# Redesigning a minibinder for cytosine/adenosine deaminase, one trial at a time

The target is cytosine/adenosine deaminase from *Photorhabdus temperata*, and the binder is a 63-residue minibinder.

Target sequence: MKNPKHPFGAVIVNRNNGEILSRGVNTGRNNPILHGEIQAINHYITQYGNQGWENVALYTTGEPCSMCMSALVWIGIREVIWATSISVIRNSGIRQIDISAHEIAERASSFYNPITLVGGILANETDKLFLERKRGN

Starting binder sequence: MDLYLELMLRYYRRALRSGLSEEEAREAVSEAFESARRYPDEGEDGILEAFAREFERVLRRFR

A model of the two together, with the target as the first chain:
Amino acid sequence: MKNPKHPFGAVIVNRNNGEILSRGVNTGRNNPILHGEIQAINHYITQYGNQGWENVALYTTGEPCSMCMSALVWIGIREVIWATSISVIRNSGIRQIDISAHEIAERASSFYNPITLVGGILANETDKLFLERKRGN
Amino acid sequence: MDLYLELMLRYYRRALRSGLSEEEAREAVSEAFESARRYPDEGEDGILEAFAREFERVLRRFR
Repeated sequence: MKNPKHPFGAVIVNRNNGEILSRGVNTGRNNPILHGEIQAINHYITQYGNQGWENVALYTTGEPCSMCMSALVWIGIREVIWATSISVIRNSGIRQIDISAHEIAERASSFYNPITLVGGILANETDKLFLERKRGN
Repeated sequence: MDLYLELMLRYYRRALRSGLSEEEAREAVSEAFESARRYPDEGEDGILEAFAREFERVLRRFR
């Protein structure tokens, strides 16, 4: 029986055509700061350099934590879309710093004004993936 | 997990390009998936086909 792996995943895509430009999955056991979002950013920069952020979007299964959202703020990505909220991730048994991606963006609003910062896309399904992970023995 | 990212990428973007607001697009994708889930469990390929069909139906209601 396959166990669900980490349900976190992120992709950076071309905003215009949806082409996936980089991927990241959470490898926190090996490096606790390499969340899916951070890996996607790192892979993007390796391939394309620190440029073009206005032309891309990040899609991710879990609301970016304060570390990841701050990283997204610093690179200036203008579109971030997620499914499951931090609140649900916390309730599934995964430690989370209890501050929303929106609050992080708001606190950076003097220089960061994203076009899209939305969550809840397919959350009724992805929430189950986080909760199913919790049901391990 | 690629299934959910694929659905978000493909259909959320399509809803926005069809003129729906961000809120309407989120609701359309969620409703289509909920409707598709009521069909027989045929794995990922089956759910993708059902979703495509249900998404078209839902999208028409926002027009």

Every structure and every outcome below is computed, judged at the modelled interface between the two proteins; nothing here is measured.

## Trial 1: arginine 26 to tyrosine

Each trial starts from the incumbent, the best design so far, and here that is the starting design. Today's look is at arginine 26 to tyrosine, and the predicted call is that it reduces binding. Arg26 sits on the binder's second helix, where it lies against the target's Gly120 and Ile121. The model cannot settle on a position for Tyr26, so those contacts can't be counted on. Losing them is a plausible reason for the drop. The incumbent stays.

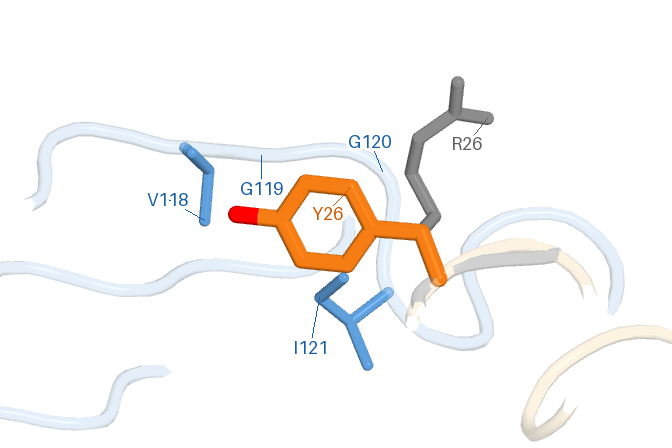
Arginine 26 to tyrosine, with the old side chain in gray, the new one in orange and the target's Val118, Gly119, Gly120 and Ile121 in blue. The close-ups each come from a single predicted structure, whose polar contacts are dashed; the description keeps to bonds found in a majority of the models.

## Trial 2: arginine 13 to alanine, with arginine 37 to glutamate

The variant with arginine 13 to alanine and arginine 37 to glutamate binds the target about equally, probably. On the first helix, Arg13 hydrogen-bonds to the backbone of the target's Asn16 and lies against Gly18; Ala13 only grazes Tyr59. On the second helix, Arg37 forms a salt bridge with the target's Glu125, while Glu37 sets two negative charges near each other. Both swaps look costly on paper, and the few contacts gained nearby, such as Met8 on Leu122, may offset them. The incumbent stays.

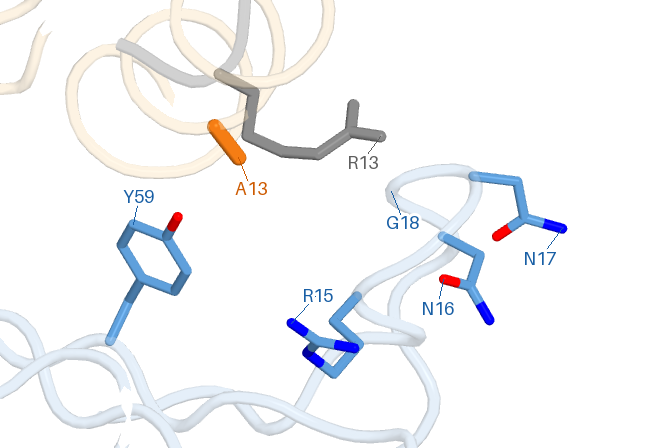
Arginine 13 to alanine, near the target's Arg15, Asn16, Asn17, Gly18 and Tyr59.

## Trial 3: leucine 9 to tyrosine

According to the structural model, leucine 9 to tyrosine increases binding to the target, and by a large margin. Leu9, on the first helix, touches the target's Val13 and Ile20. Tyr9 keeps both and adds Val11 and Tyr59. A larger, aromatic side chain can cover more of this mostly nonpolar patch, which probably helps. Nearby, the binder's Leu5 also gains the target's Ala10, and its Tyr12 gains Val118. This variant becomes the incumbent.

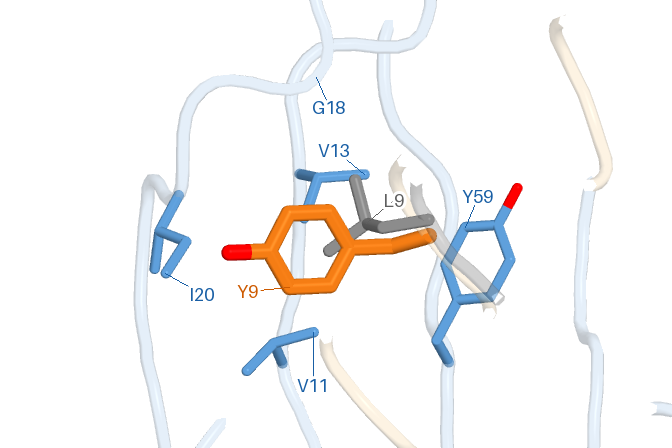
Leucine 9 to tyrosine, against the target's Val11, Val13, Gly18, Ile20 and Tyr59.

## Trial 4: arginine 13 to glutamate

With arginine 13 to glutamate, the binder appears, in the model, to bind the target less tightly. In the new incumbent, Arg13 makes a salt bridge with the target's Glu79 and sits close to the like-charged Arg15. Glu13 reverses the arrangement: it pairs with Arg15 and crowds Glu79, negative beside negative. That new repulsion is a likely part of the cost. The binder's Arg17 also loses its hydrogen bond to the backbone of the target's Asn16. The incumbent stays.

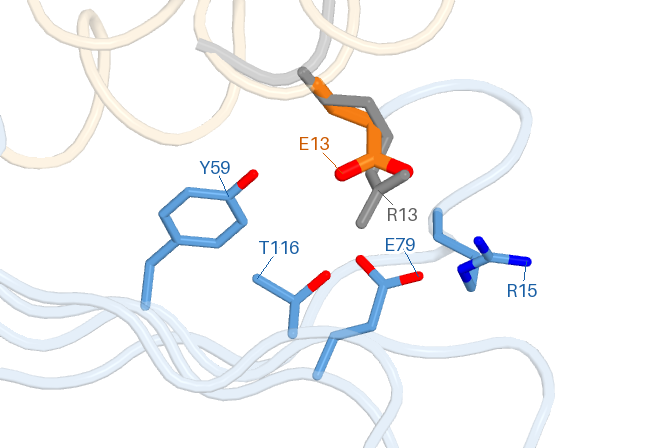
Arginine 13 to glutamate, near the target's Arg15, Tyr59, Glu79 and Thr116.

## Trial 5: tyrosine 12 to glutamine, with phenylalanine 33 to isoleucine

Judged against the incumbent, the predicted effect of tyrosine 12 to glutamine together with phenylalanine 33 to isoleucine is a large reduction. Tyr12, on the first helix, lies against the target's Val118 and Ile121. Phe33, on the second, covers Leu122 and Glu125. Neither replacement settles into a reliable position. Both changes remove an aromatic ring, and glutamine also brings a polar group to a nonpolar patch, which probably hurts. The trial cannot say which change costs more. The incumbent stays.

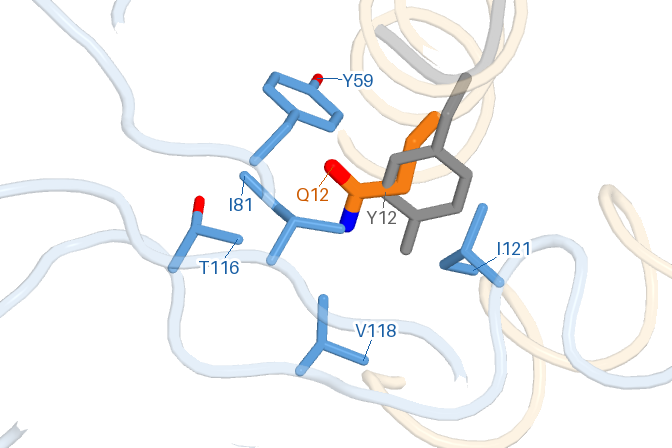
Tyrosine 12 to glutamine, near the target's Tyr59, Ile81, Thr116, Val118 and Ile121.

## Trial 6: tyrosine 12 to phenylalanine

What happens to predicted binding with tyrosine 12 to phenylalanine is that it goes up. Phe12 keeps the old contacts with the target's Val118 and Ile121 and adds Tyr59 and Ile81. The change amounts to removing one hydroxyl group, and a fully nonpolar ring probably suits these largely nonpolar neighbors better. Elsewhere, the side chain of the binder's Arg26 picks up a hydrogen bond to the backbone of the target's Gly119. This variant becomes the incumbent.

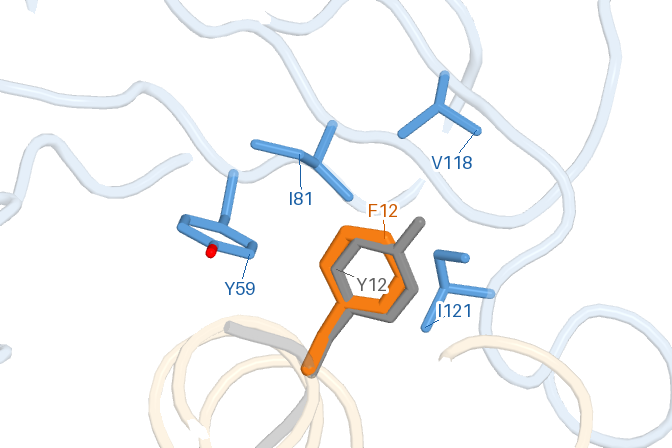
Tyrosine 12 to phenylalanine, against the target's Tyr59, Ile81, Val118 and Ile121.

## Trial 7: arginine 13 to glutamate, with glutamate 22 to aspartate

Next up is arginine 13 to glutamate again, now joined by glutamate 22 to aspartate, and the predicted call is that the pair enhances binding. Arg13 touches the target's Arg15 and Asn17 and hydrogen-bonds to the backbone of Asn16. Glu13 instead hydrogen-bonds to Tyr59, while still sitting close to the like-charged Glu79. On the second helix, Glu22 lies on Val118, whereas the shorter Asp22 has only faint contact there and with Thr116.

Position 13 made this same change in trial 4 and came out worse. What differs now is Phe12 in the background and Asp22 alongside, and the contacts don't show which matters. This variant becomes the incumbent.

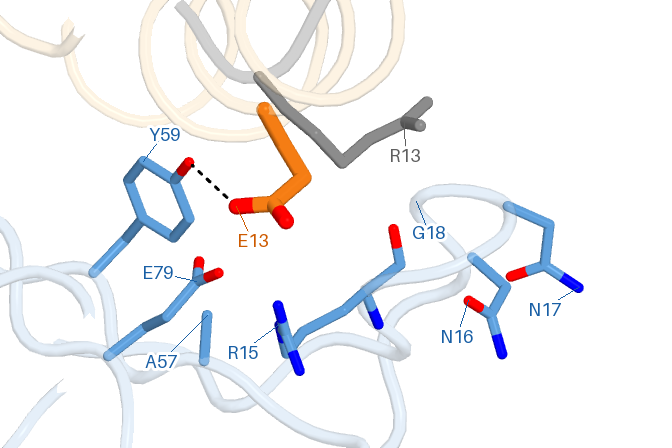
Arginine 13 to glutamate, near the target's Arg15, Asn16, Asn17, Gly18, Ala57, Tyr59 and Glu79.

## Trial 8: leucine 7 to glutamate

The leucine 7 to glutamate variant binds the target far worse, probably. Leu7, on the first helix, has a single partner, the target's Leu122, in a plain nonpolar contact. Glu7 finds no dependable position. A charged side chain has nothing to gain from a leucine, and that mismatch is the likely reason. The incumbent stays.

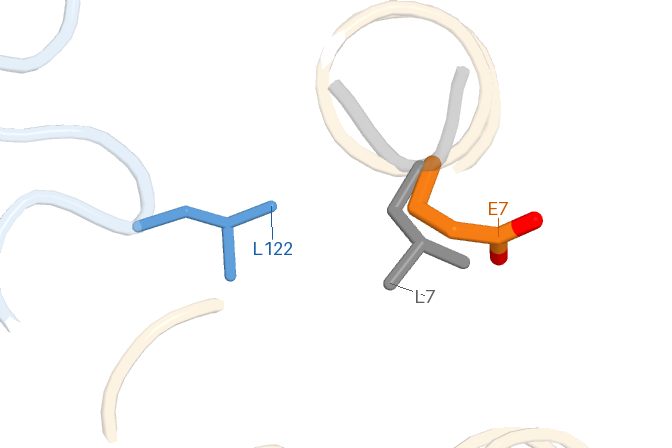
Leucine 7 to glutamate, beside the target's Leu122.

## Trial 9: glutamate 13 to glycine, with serine 30 to asparagine

According to the structural model, glutamate 13 to glycine with serine 30 to asparagine increases binding to the target. Gly13 gives up the side chain's contacts, including the uneasy closeness to the target's Glu79, but its backbone keeps a hydrogen bond to Tyr59. On the second helix, Ser30 hardly meets Leu122, while the side chain of Asn30 hydrogen-bonds to the backbone of Gly120 and Leu122. The binder's Asp22 now also hydrogen-bonds to Thr116. Relief from repulsion and the new hydrogen bonds could each contribute; the trial doesn't separate them. This variant becomes the incumbent.

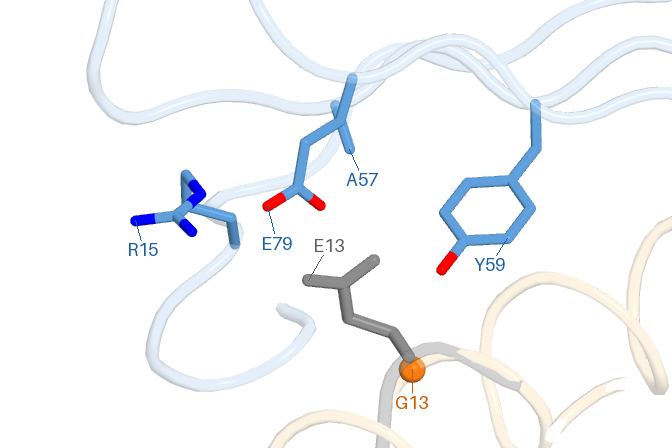
Glutamate 13 to glycine, near the target's Arg15, Ala57, Tyr59 and Glu79.

## Trial 10: tyrosine 9 to valine, with glutamate 23 to glutamine

With tyrosine 9 to valine and glutamate 23 to glutamine, the binder appears, in the model, to bind the target just as tightly. Val9 holds on to the target's Val13 and Tyr59 but loses Val11 and Ile20. Residue 23, on the second helix, has no steady contact either way. Given the large gain credited to Tyr9 earlier, a loss might be expected, and the contacts don't explain why none appears. The incumbent stays.

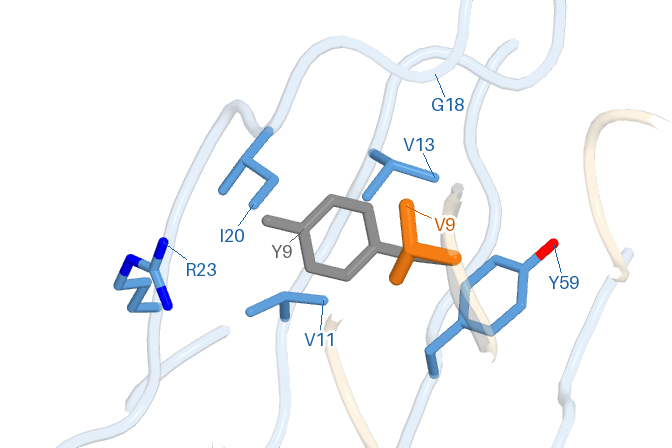
Tyrosine 9 to valine, near the target's Val11, Val13, Gly18, Ile20, Arg23 and Tyr59.

## Trial 11: methionine 1 to leucine, with leucine 5 to alanine

Judged against the incumbent, the predicted effect of methionine 1 to leucine together with leucine 5 to alanine is a reduction. Met1, in the loop before the first helix, touches the target's Pro7, Thr61, Thr126, Leu129 and Phe130; Leu1 keeps only Thr61 and Leu129. Leu5 covers a strand surface from Gly9 to Val11 and from Tyr59 to Thr61, while Ala5 just brushes Thr61. Lost nonpolar coverage is the likely cause, though the shares of the two changes are unknown. The incumbent stays.

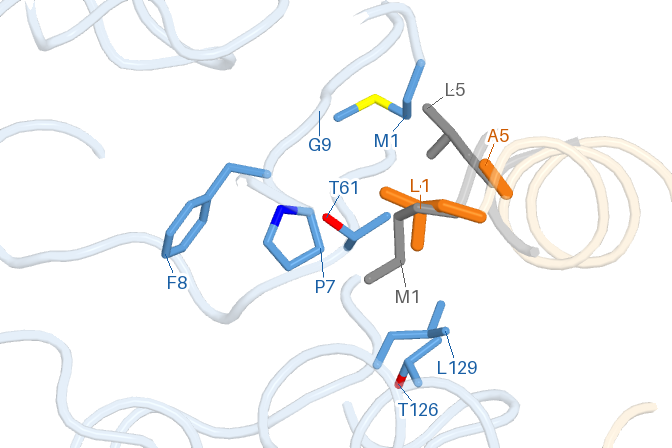
Methionine 1 to leucine and leucine 5 to alanine, near the target's Pro7, Gly9, Thr61, Thr126 and Leu129.

## Trial 12: alanine 28 to valine, with valine 29 to isoleucine

What happens to predicted binding with alanine 28 to valine and valine 29 to isoleucine is that it stays put. On the second helix, residue 28 has no steady contact with the target before or after. Ile29 touches the same Ile121 and Leu122 that Val29 does. Similar nonpolar side chains with the same partners would be expected to perform alike. The incumbent stays.

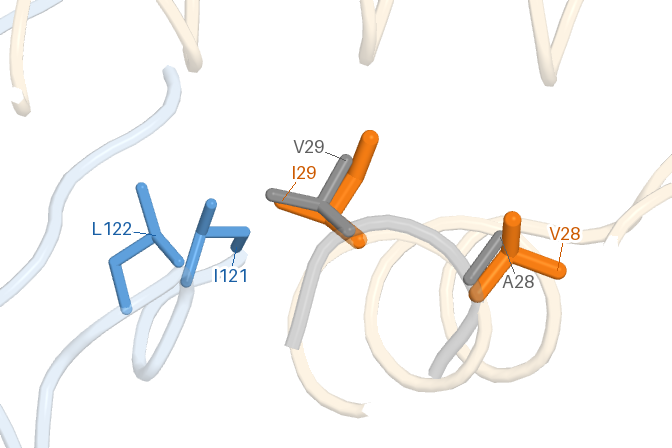
Valine 29 to isoleucine and alanine 28 to valine, near the target's Ile121 and Leu122.

## Trial 13: methionine 8 to lysine, with glutamate 34 to asparagine

Now for methionine 8 to lysine with glutamate 34 to asparagine: the predicted call is that the pair strongly reduces binding. Met8, on the first helix, nestles among the target's Tyr59, Ile81, Trp82, Ala83 and Ile121. Glu34, on the second, sits near the like-charged Glu125. Neither new side chain finds a trustworthy position. Putting a charged lysine among mostly nonpolar residues is the likelier problem, but the changes came together. The incumbent stays.

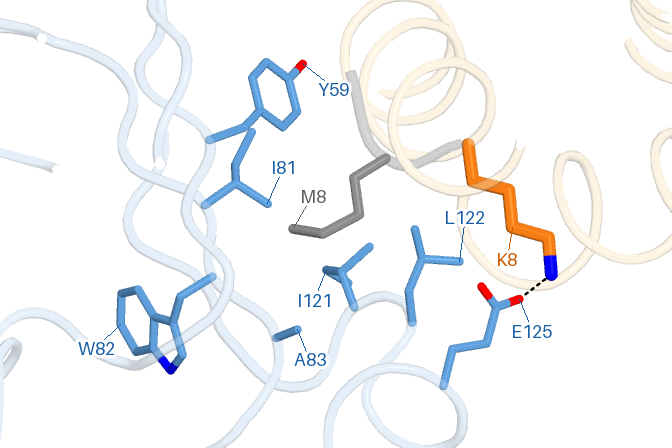
Methionine 8 to lysine, near the target's Tyr59, Ile81, Trp82, Ala83, Ile121, Leu122 and Glu125.

## Trial 14: arginine 37 to lysine

The arginine 37 to lysine variant binds the target about equally, probably. Lys37 keeps the salt bridge with the target's Glu125, and it remains close to the like-charged Lys128. The positive charge is unchanged, which probably explains the even result. The incumbent stays.

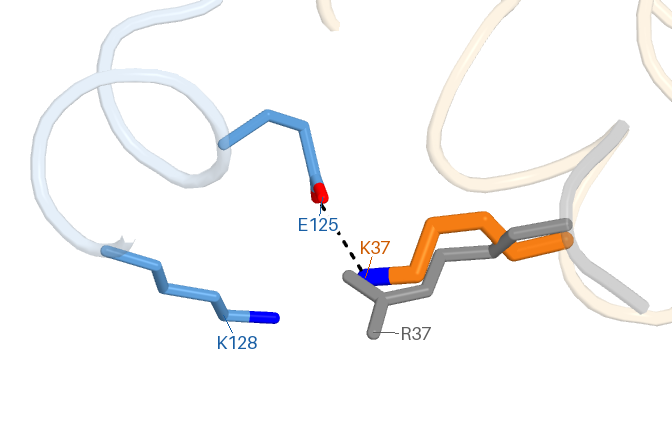
Arginine 37 to lysine, between the target's Glu125 and Lys128.

## Trial 15: leucine 7 to isoleucine

According to the structural model, leucine 7 to isoleucine leaves binding to the target essentially unaffected. Ile7 rests on the target's Leu122 just as Leu7 does. The two side chains are equally nonpolar and the same size, so a tie is unsurprising. The incumbent stays.

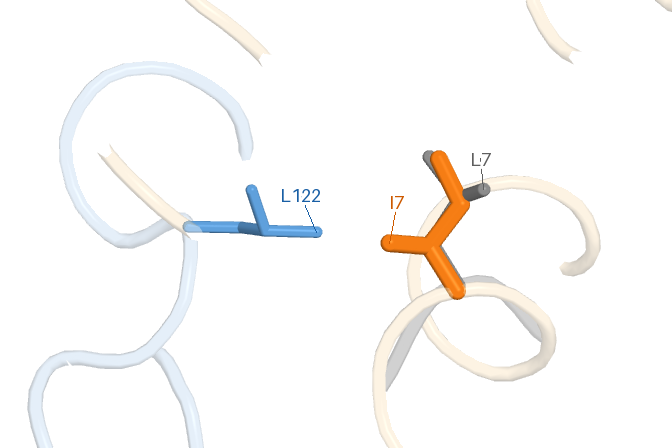
Leucine 7 to isoleucine, beside the target's Leu122.

## Trial 16: tyrosine 4 to glycine, with glycine 13 to methionine

With tyrosine 4 to glycine and glycine 13 to methionine, the binder appears, in the model, to bind the target far less tightly. Tyr4, on the first helix, spans the target's Leu122, Glu125, Thr126 and Leu129; Gly4 has no side chain to do so and only skims Leu122. Met13 gains Val13, Arg15, Gly18 and Tyr59, yet the design still falls. Losing the tyrosine is the likely cause, though not an isolated one. The incumbent stays.

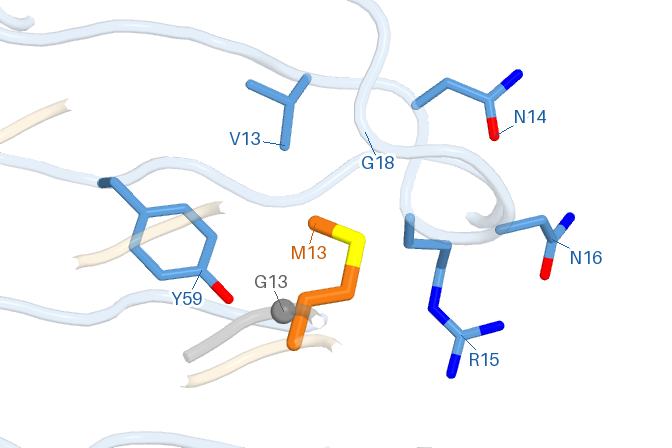
Glycine 13 to methionine, near the target's Val13, Asn14, Arg15, Asn16, Gly18 and Tyr59.

## The final design

The overall best is the variant from trial 9, predicted to be far better than the start. It carries Tyr9, Phe12, Gly13, Asp22 and Asn30.

Final binder sequence: MDLYLELMYRYFGRALRSGLSDEEAREAVNEAFESARRYPDEGEDGILEAFAREFERVLRRFR

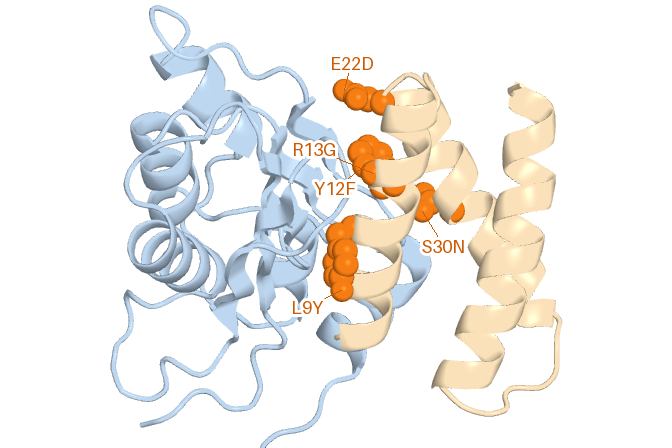
The whole final complex, with the target in pale blue, the binder in pale orange and the side chains that differ from the start as orange spheres.

## What this target wants from a binder

The predictions favor a nonpolar first helix. Position 12 wants an aromatic ring, with phenylalanine ahead of tyrosine. Position 7 wants leucine or isoleucine against the target's Leu122, and not glutamate. Tyrosine at 9 far outdoes leucine in an early design, yet valine appears to serve about as well later, so size alone isn't the rule there. Met1, Tyr4, Leu5 and Met8 all provide broad contact, and the trials that replace them lose ground, though always in pairs of changes.

On the second helix, Arg26 looks worth keeping over tyrosine, and valine or isoleucine suits position 29. Asn30 offers hydrogen bonds to the target's backbone, but its benefit is not separated from that of Gly13. A positive charge at 37 pairs with the target's Glu125, with arginine and lysine equivalent; even glutamate there, alongside Ala13, comes out level.

Position 13 depends on its surroundings: glutamate loses in one design and gains, with company, in another. What to avoid most is a polar or charged side chain facing the nonpolar surface around the target's Ile81, Ile121 and Leu122.